# Reading the interface of a minibinder and a bacterial phosphoesterase domain

A proline stood out on the target's surface, its rigid ring surrounded by leucines and valines from a 68-residue minibinder. The target was a calcineurin-like phosphoesterase domain-containing protein from Betaproteobacteria. All structures and outcomes described here were computed predictions, and none was tested by experiment.

Target sequence: MPMHFLQLTDLHIKRPGQLAYRRVDSAAYLSRCVAHILAQPEKPDAIVLTGDLVDAGAPEEYAHLRAVLAPLDAAGIRMLPVLGNHDGRDAAREAFADWLAPIPADAQDTHALQYWTDIGDVRLIVIDTLDSGHPGGRLGVQCLDWLAEALARETQRPTVIAMHHPPFATGIGHMDVQSLAPEDIPAFAQIVRAAGNVERIICGHLHRSIDVRFAGTVASTCPSPAHQVALDLDPNAAPGFVMEPPAYKVHAWVPGQGLVSHLAYVGQFDGPHPFFEPDGRLID

Starting binder sequence: ASKLGGSPEGRELVKYVIRNFMRLWREFMTDEQFARWQRILATDDDEAVERALAEVEEIARENPEWWV

The two are predicted to dock like this:
């Protein structure tokens, strides 16, 4: 089996009984996503949670999140958190202490929730773009210096950077004003390009699947298992969400090819059906 | 010192963000603020553009109820 990990993002868990935007039962959507993942024939090597895991950053929301994710924990799947603009850094560190404990201290930042760890042959580097009290992201000098040092420790291993706020514009104007601060992008891009072994930058925030050539690699976003940002490229488009299909991504390491990313839909779908009879004849 | 480092692409991306902010939150800006930011968007002055972005971010911090 190829090594693979899942990306789940923008879960927006609220306190029990509360709805996001008075419409979306985000915990029920996440529960269905969890059941869908556990029903798949193969267990992933890890799940990377690319931020906005809860909606307001409250400890009660993190407790609820952990309860909904508990079947994944019980299955022994590694859970690797990233912080988004709806998360609370201190509450998240407390809620995720057991997930972070196996990661050696020299692989973690002492201030921001940044760390690196290996998933099979791939190195994951998690960086912290949370700018508390602001919806957009920041990468200050300390965070960038930590990243540059982390990349310098291993120059040959294929590397995935996980961050919540994408380092690129999407054409969805109301989201682009609250992505990674554009003045921080040139320094980040230089660090990534100079490393040379960054296979992918995986992001959340946009609640859509978006891909951009960036700094000699591919930067991308992932849909939520709950609500999605409306696809509207009119610069004057009002902020809005749509209940397009719940989804997540499967990132697999294919020997000889590199990292390959698949969009997976959550749901009950007819199939799989064979293409061939048991004797090898094409079913026509 | 400028974080943009003389990058035309970086400057244009900052301008793009300011322009989108101006469209979305026009009703919360004075005519004088709007006109000043329009003039800044017409320049290639990295420091002026960065200062305008810092103003946008400060307004955002002062008005947390505007964001989703």
């Amino acid at each position: 089996m190829p090594m693979h990990f899942l990306q789940l993002t923008d879960l927006h868990i609220k306190r029990p009984g509360q709805l996001a935007y008075r419409r979306v039962d985000s915990a029920a959507y996440l529960s269905r996503c969890v059941a869908h993942i556990l029903a798949q024939p193969e267990k992933p090597d890890a799940i990377v949670l690319t931020g906005d895991l809860v909606d307001a950053g409250a400890p009660e929301e993190y407790a609820h999140l952990r309860a909904v994710l508990a079947p994944l924990d019980a299955a022994g799947i590694r859970m690797l958190p990233v912080l988004g603009n709806h998360d609370g850094r201190d509450a998240a560190r407390e809620a995720f202490a057991d997930w972070l404990a196996p990661i050696p201290a020299d692989a973690q930042d002492t201030h921001a929730l940044q760390y690196w760890t290996d998933i099979g042959d791939v190195r994951l580097i998690v960086i912290d773009t949370l700018d508390s009290g602001h919806p957009g992201g920041r990468l200050g000098v300390q965070c960038l210096d930590w990243l540059a040092e982390a990349l310098a420790r291993e120059t040959q291993r294929p590397t995935v950077i996980a961050m919540h706020h994408p380092p690129f514009a999407t054409g969805i104007g109301h989201m682009d004003v609250q992505s990674l601060a554009p003045e921080d992008i040139p320094a980040f891009a230089q660090i990534v390009r100079a490393a040379g072994n960054v296979e992918r930058i995986i992001c959340g925030h946009l609640h859509r699947s978006i891909d951009v050539r960036f700094a000699g690699t591919v930067a991308s976003t992932c849909p939520s298992p709950a609500h999605q940002v409306a696809l509207d490229l009119d610069p004057n488009a009002a902020p809005g969400f749509v209940m397009e299909p719940p989804a997540y991504k499967v990132h697999a390491w294919v020997p000889g090819q590199g990292l390959v990313s698949h969009l997976a839909y959550v749901g009950q779908f007819d199939g799989p059906h064979p293409f061939f009879e048991p004797d090898g004849r094409l079913i026509d | 010192a400028s974080k943009l480092g003389g990058s035309p692409e970086g400057r244009e991306l900052v301008k793009y963000v300011i322009r989108n902010f101006m469209r979305l939150w026009r009703e919360f800006m004075t005519d004088e603020q709007f006109a000043r930011w329009q003039r800044i968007l017409a320049t290639d002055d990295d420091e002026a553009v960065e200062r305008a972005l810092a103003e946008v971010e400060e307004i955002a911090r002062e008005n947390p109820e505007w964001w989703v």

Each candidate made a few swaps in the working design, the best binder up to that point.

## 1. Positions 23, 24 and 67

Arginine 23 to tryptophan, leucine 24 to threonine and tryptophan 67 to valine gave far weaker predicted binding than the working design. In the binder's first helix, Arg23 had rested against target Pro235 and Asn236, and Leu24 against target His174. Trp67, in the binder's tail, had covered target Pro135, Val177 and Gln178. The candidate could not be placed reliably on the target, so the loss could not be traced to one swap.

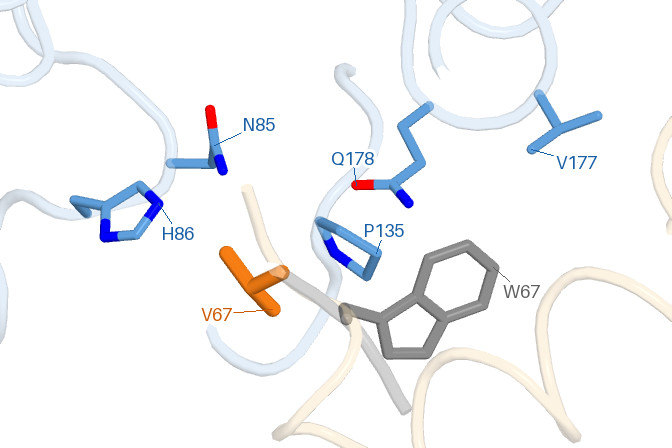
Tryptophan 67 to valine is shown near target Pro135, Val177 and Gln178, with the old side chain gray, the new one orange and target residues blue. The close-ups each come from a single predicted structure, whose polar contacts are dashed; the discussion ignores those that don't recur across predictions.

## 2. Positions 24 and 57

Leucine 24 to methionine with glutamate 57 to lysine appeared to leave predicted binding about the same. Met24 kept the contact with target His174 and reached Pro239. In the binder's third helix, Glu57 had paired with target Arg138 while lying near the like-charged Glu183. Lys57 formed a salt bridge with that glutamate, but binder Lys3 lost its own bridge to it. Gains and losses may have cancelled, and neither swap was kept.

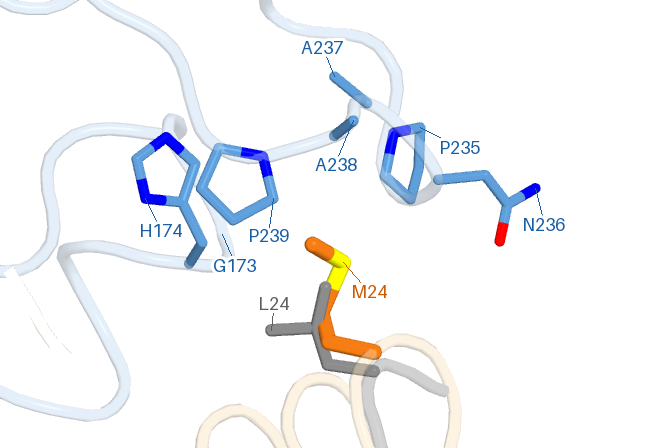
Leucine 24 to methionine is shown near target His174 and Pro239.

## 3. Positions 13, 16 and 23

As far as predicted binding went, leucine 13 to lysine, tyrosine 16 to histidine and arginine 23 to lysine were highly detrimental. Binder Leu13 had leaned on target Pro182, while Tyr16 had lain against target Ala169 and hydrogen-bonded to Asp176. No dependable bound arrangement emerged. A charge beside the proline and a shorter ring at 16 were plausible liabilities, though the swap at 23 could also have mattered.

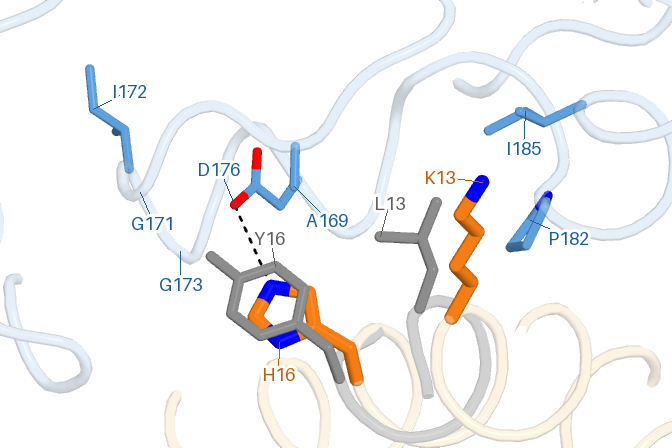
Tyrosine 16 to histidine and leucine 13 to lysine are shown with target Ala169, Asp176 and Pro182.

## 4. Positions 16 and 23

Tyrosine 16 to arginine with arginine 23 to tyrosine yielded a binder predicted to grip far less firmly than the working design. Arginine might seem a natural partner for target Asp176, but a flexible cation is a poor copy of a flat ring. The other swap put a bulky ring where the binder had met target Pro235 and Asn236. With the candidate's placement uncertain, either explanation remained a guess.

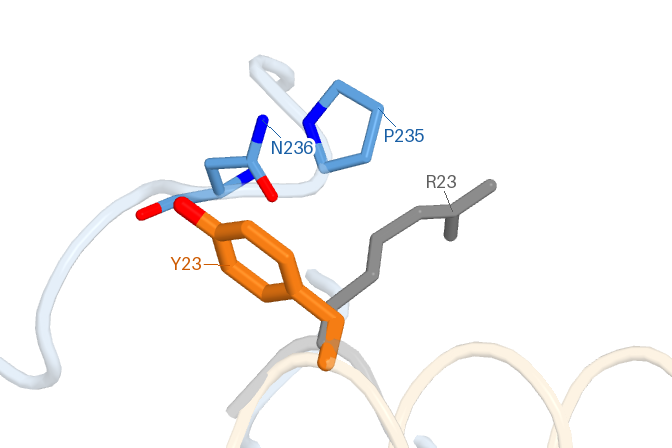
Arginine 23 to tyrosine is shown by target Pro235 and Asn236, with the variant laid onto the earlier design's pose.

## 5. Positions 13, 14 and 68

With leucine 13 to valine, valine 14 to leucine and valine 68 to tyrosine, modelled engagement with the target likely faded. Binder Leu13 and Val14 had both touched target Pro182, and Val68 had made a backbone hydrogen bond with target His86. Trading leucine and valine preserves greasiness but changes shape, which may have spoiled the fit. No trustworthy complex was available to separate this from the tail swap.

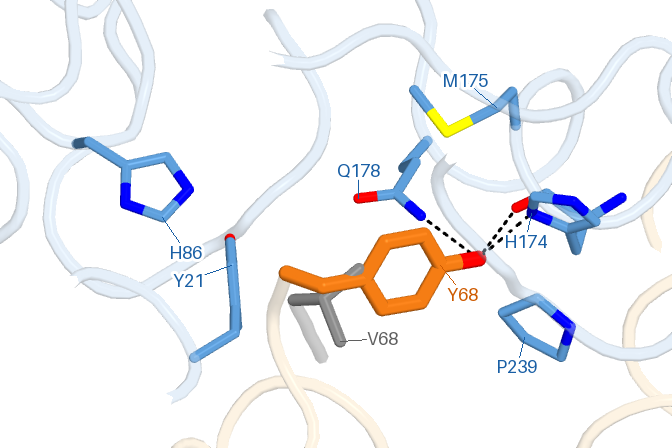
Valine 68 to tyrosine is shown among target His86, His174, Met175, Gln178 and Pro239.

## 6. Positions 16 and 20

Tyrosine 16 to valine with asparagine 20 to methionine was predicted to bind far more weakly than the working design. Valine lacks the reach and the hydroxyl that tyrosine had offered target Asp176. Binder Asn20 had sat against target Gly173, where a longer methionine may have been crowded. The candidate found no clear position on the target, and the starting binder remained the working design.

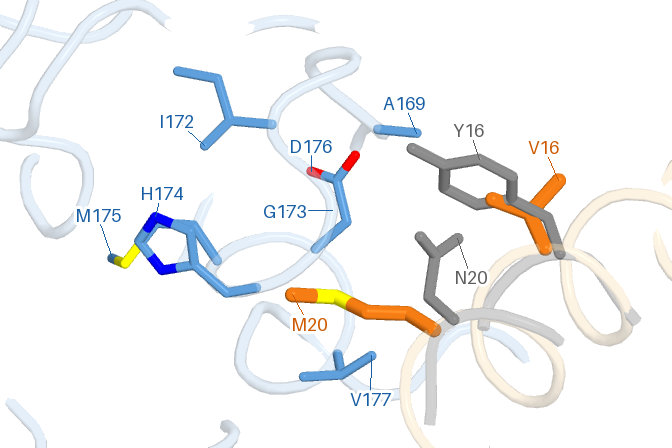
Tyrosine 16 to valine and asparagine 20 to methionine are laid onto the earlier design's pose, near target Ala169, Gly173 and Asp176.

## 7. Positions 57 and 67

Glutamate 57 to arginine with tryptophan 67 to phenylalanine appeared to improve predicted binding greatly. Arg57 removed a negative charge from beside target Glu183, though it now lay near the target's positive Arg138. It formed a salt bridge with target Asp131, made backbone hydrogen bonds with His134 and Gly137, and touched Ala181. Phe67 retained target Pro135 and Gln178 but gave up Val177, which binder Phe21 now met.

Lysine at 57 had brought no net gain in candidate 2, so arginine's broader hydrogen-bonding group may have mattered more than charge alone. Neither swap was tested separately, and both entered the working design.

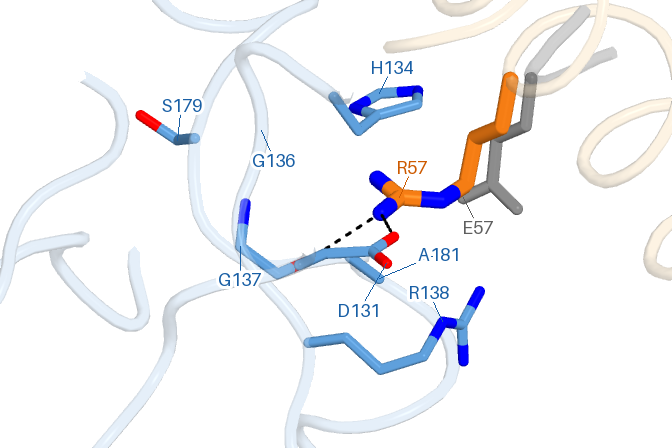
Glutamate 57 to arginine is shown among target Asp131, His134, Gly137, Arg138 and Ala181.

## 8. Positions 7 and 66

For predicted binding, serine 7 to aspartate with tryptophan 66 to lysine was beneficial. Neither loop position had been in steady contact, and afterwards Asp7 only grazed target Pro186, as Lys66 did target Pro239. Elsewhere, binder Arg57 gained a salt bridge with target Glu183, Leu24 shifted from target Asn236 to Val177, and Val68 reached target Pro239. The benefit may therefore have been indirect. Both swaps were carried forward.

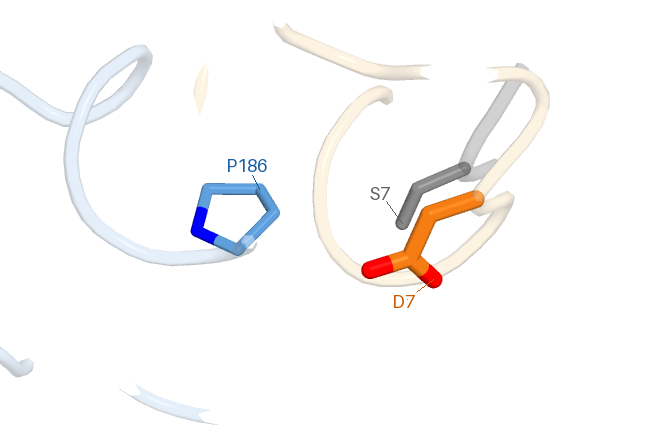
Serine 7 to aspartate is shown beside target Pro186.

## 9. Positions 20 and 21

Asparagine 20 to threonine with phenylalanine 21 to valine yielded a binder expected to hold the target far less firmly. Thr20 still met target Gly173, and both new residues touched Val177. However, binder Arg57 lost its bridge to target Glu183, and Val68 left target Pro239. Threonine and valine branch close to the backbone and suit helices poorly, so the pair may have unsettled the binder's first helix.

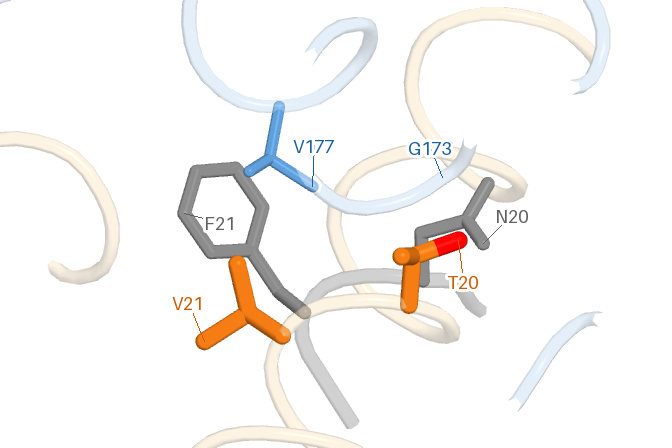
Asparagine 20 to threonine and phenylalanine 21 to valine are shown with target Gly173 and Val177.

## 10. Positions 3 and 21

With lysine 3 to leucine and phenylalanine 21 to leucine, predicted engagement likely weakened. Lys3, in the binder's opening loop, had formed a salt bridge with target Asp184, whereas Leu3 merely rested on target Glu183. Leu21 still reached target Val177, but binder Asn20 lost touch with target Gly173. Removing a charge partner from an acidic patch was a plausible cost, as was shrinking the side chain at 21.

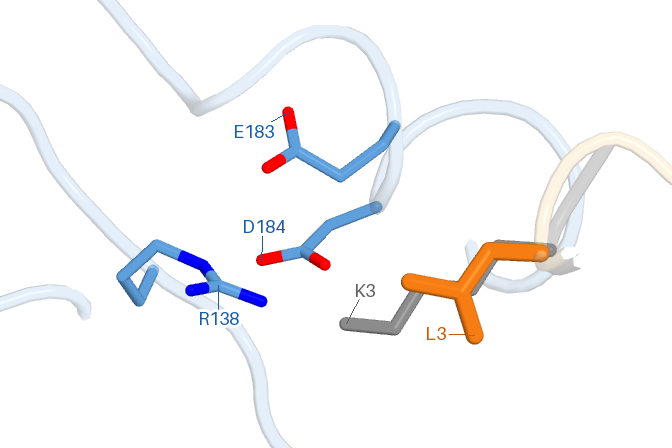
Lysine 3 to leucine is shown near target Arg138, Glu183 and Asp184.

## 11. Positions 3 and 67

Lysine 3 to arginine with phenylalanine 67 to tryptophan came out weaker than the working design in predicted binding. Arg3 preserved the bridge to target Asp184 but no longer lay against Glu183. Trp67 regained target Val177 while binder Trp25 lost it, suggesting that the two large rings competed for that surface here. This fitted a preference for a smaller ring at 67, without proving it.

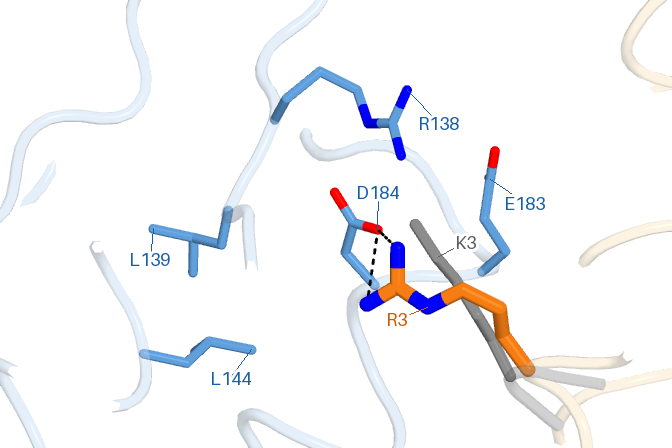
Lysine 3 to arginine is shown near target Arg138, Glu183 and Asp184.

## 12. Positions 25 and 67

Tryptophan 25 to histidine with phenylalanine 67 to methionine appeared to impair predicted binding severely. Met67 kept the contacts with target Pro135 and Gln178, but the smaller, more polar His25 only brushed target Val177. Binder Leu24 also slipped off that valine, and Arg57 lost its bridge to target Glu183. Thinner hydrophobic cover over the valine was a reasonable explanation.

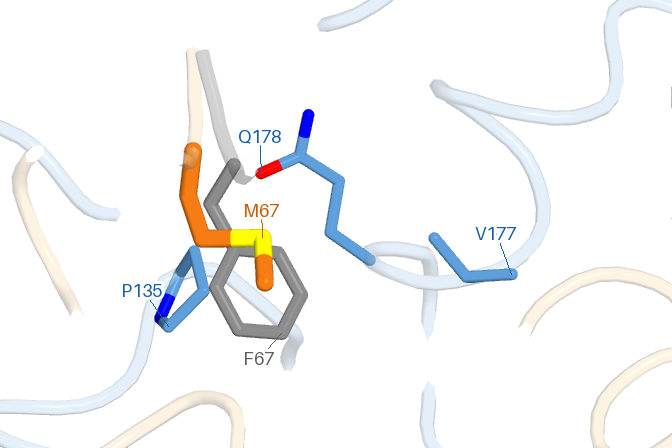
Phenylalanine 67 to methionine is shown with target Pro135, Val177 and Gln178.

## 13. Positions 66, 67 and 68

As far as computed binding went, lysine 66 to tyrosine, phenylalanine 67 to leucine and valine 68 to histidine were neutral. Tyr66 settled against target Pro239, and Leu67 kept target Pro135 and Gln178. His68 hydrogen-bonded to target His174 and touched Met175, while both it and Tyr66 made backbone hydrogen bonds with target Gln178. New polar contacts must repay the cost of shedding water, which may be why these brought no gain. The working design stayed unchanged.

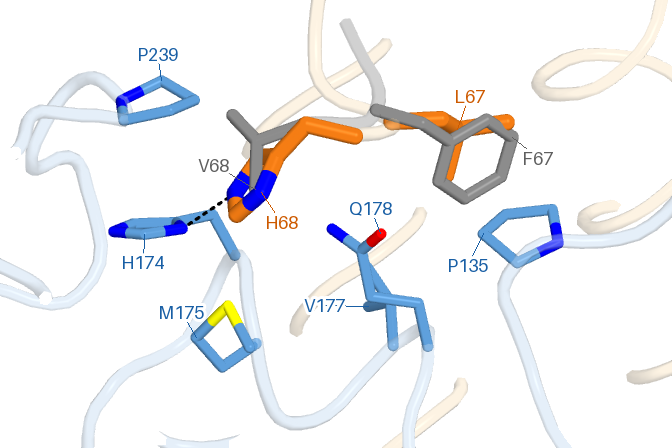
Valine 68 to histidine and phenylalanine 67 to leucine are shown among target Pro135, His174, Met175, Gln178 and Pro239.

## 14. Positions 14 and 16

Valine 14 to arginine with tyrosine 16 to phenylalanine yielded a binder with a far looser predicted grip. Phenylalanine kept the ring but lacked the hydroxyl suited to target Asp176, while arginine put a long, charged chain where valine had met target Pro182. Either could have been costly, and the modelled complex was too uncertain to tell them apart.

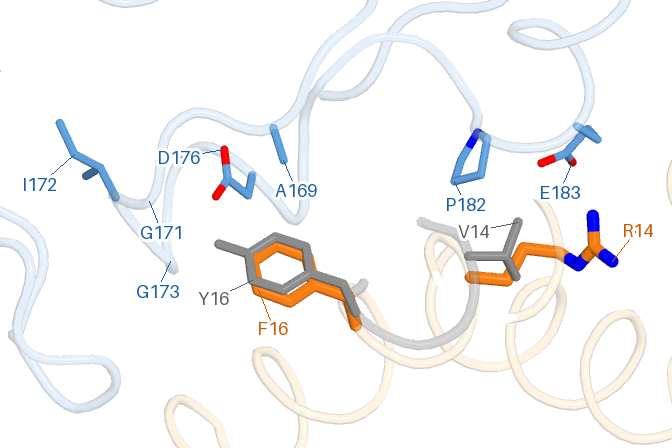
Tyrosine 16 to phenylalanine and valine 14 to arginine are shown near target Ala169, Asp176, Pro182 and Glu183.

## 15. Positions 34, 61 and 67

With phenylalanine 34 to tyrosine, arginine 61 to tyrosine and phenylalanine 67 to tyrosine, predicted engagement likely intensified. Tyr34, in the binder's second helix, made no lasting target contact. Tyr61 lay against target His134, and Tyr67 against target Pro135 and Gln178, just as their predecessors had. An aromatic ring may suit the histidine, but the unchanged contacts did not explain the gain. All three swaps were kept.

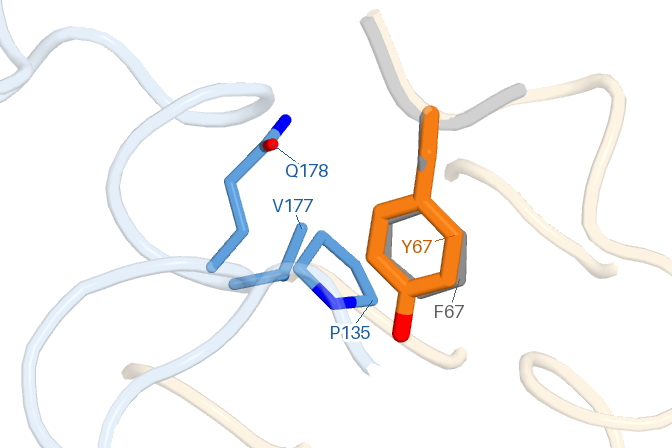
Phenylalanine 67 to tyrosine is shown with target Pro135, Val177 and Gln178.

## What the target wanted from a binder

Candidate 15 was the best overall, predicted to bind far better than the start. It carried the new residues Asp7, Tyr34, Arg57, Tyr61, Lys66 and Tyr67.

Final binder sequence: ASKLGGDPEGRELVKYVIRNFMRLWREFMTDEQYARWQRILATDDDEAVERALAEVREIAYENPEKYV

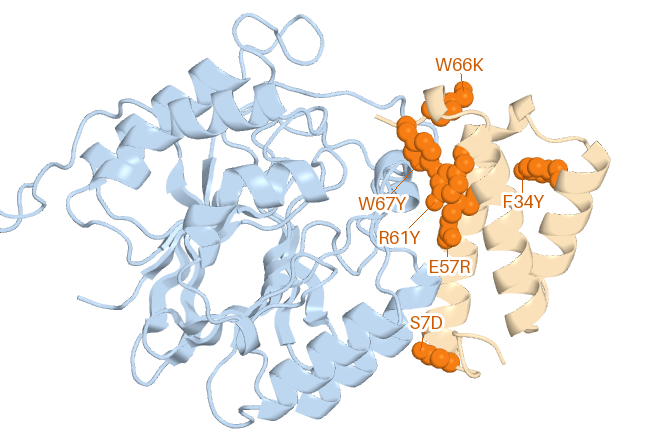
The whole final complex is shown with the target pale blue, the binder pale orange and the side chains that differ from the start as orange spheres.

Because swaps always came in groups, each preference was an inference. The predictions favored a largely hydrophobic face on the binder's first helix, with Leu13, Val14 and Val17 around target Pro182, and Phe21, Leu24 and Trp25 over target Val177. They also favored keeping Tyr16 bonded to target Asp176, Asn20 against target Gly173, and Arg23 beside target Pro235 and Asn236.

At the target's acidic Glu183 and Asp184, the preferred binder partners were arginine at 57 and lysine at 3. Tyrosine suited position 61 beside target His134, and a single aromatic ring suited position 67 against target Pro135 and Gln178, although leucine was tolerated within a remodelled tail. The predictions argued against replacing binder Tyr16, putting charges at 13 or 14, or shrinking the aromatic side chains at 21 and 25.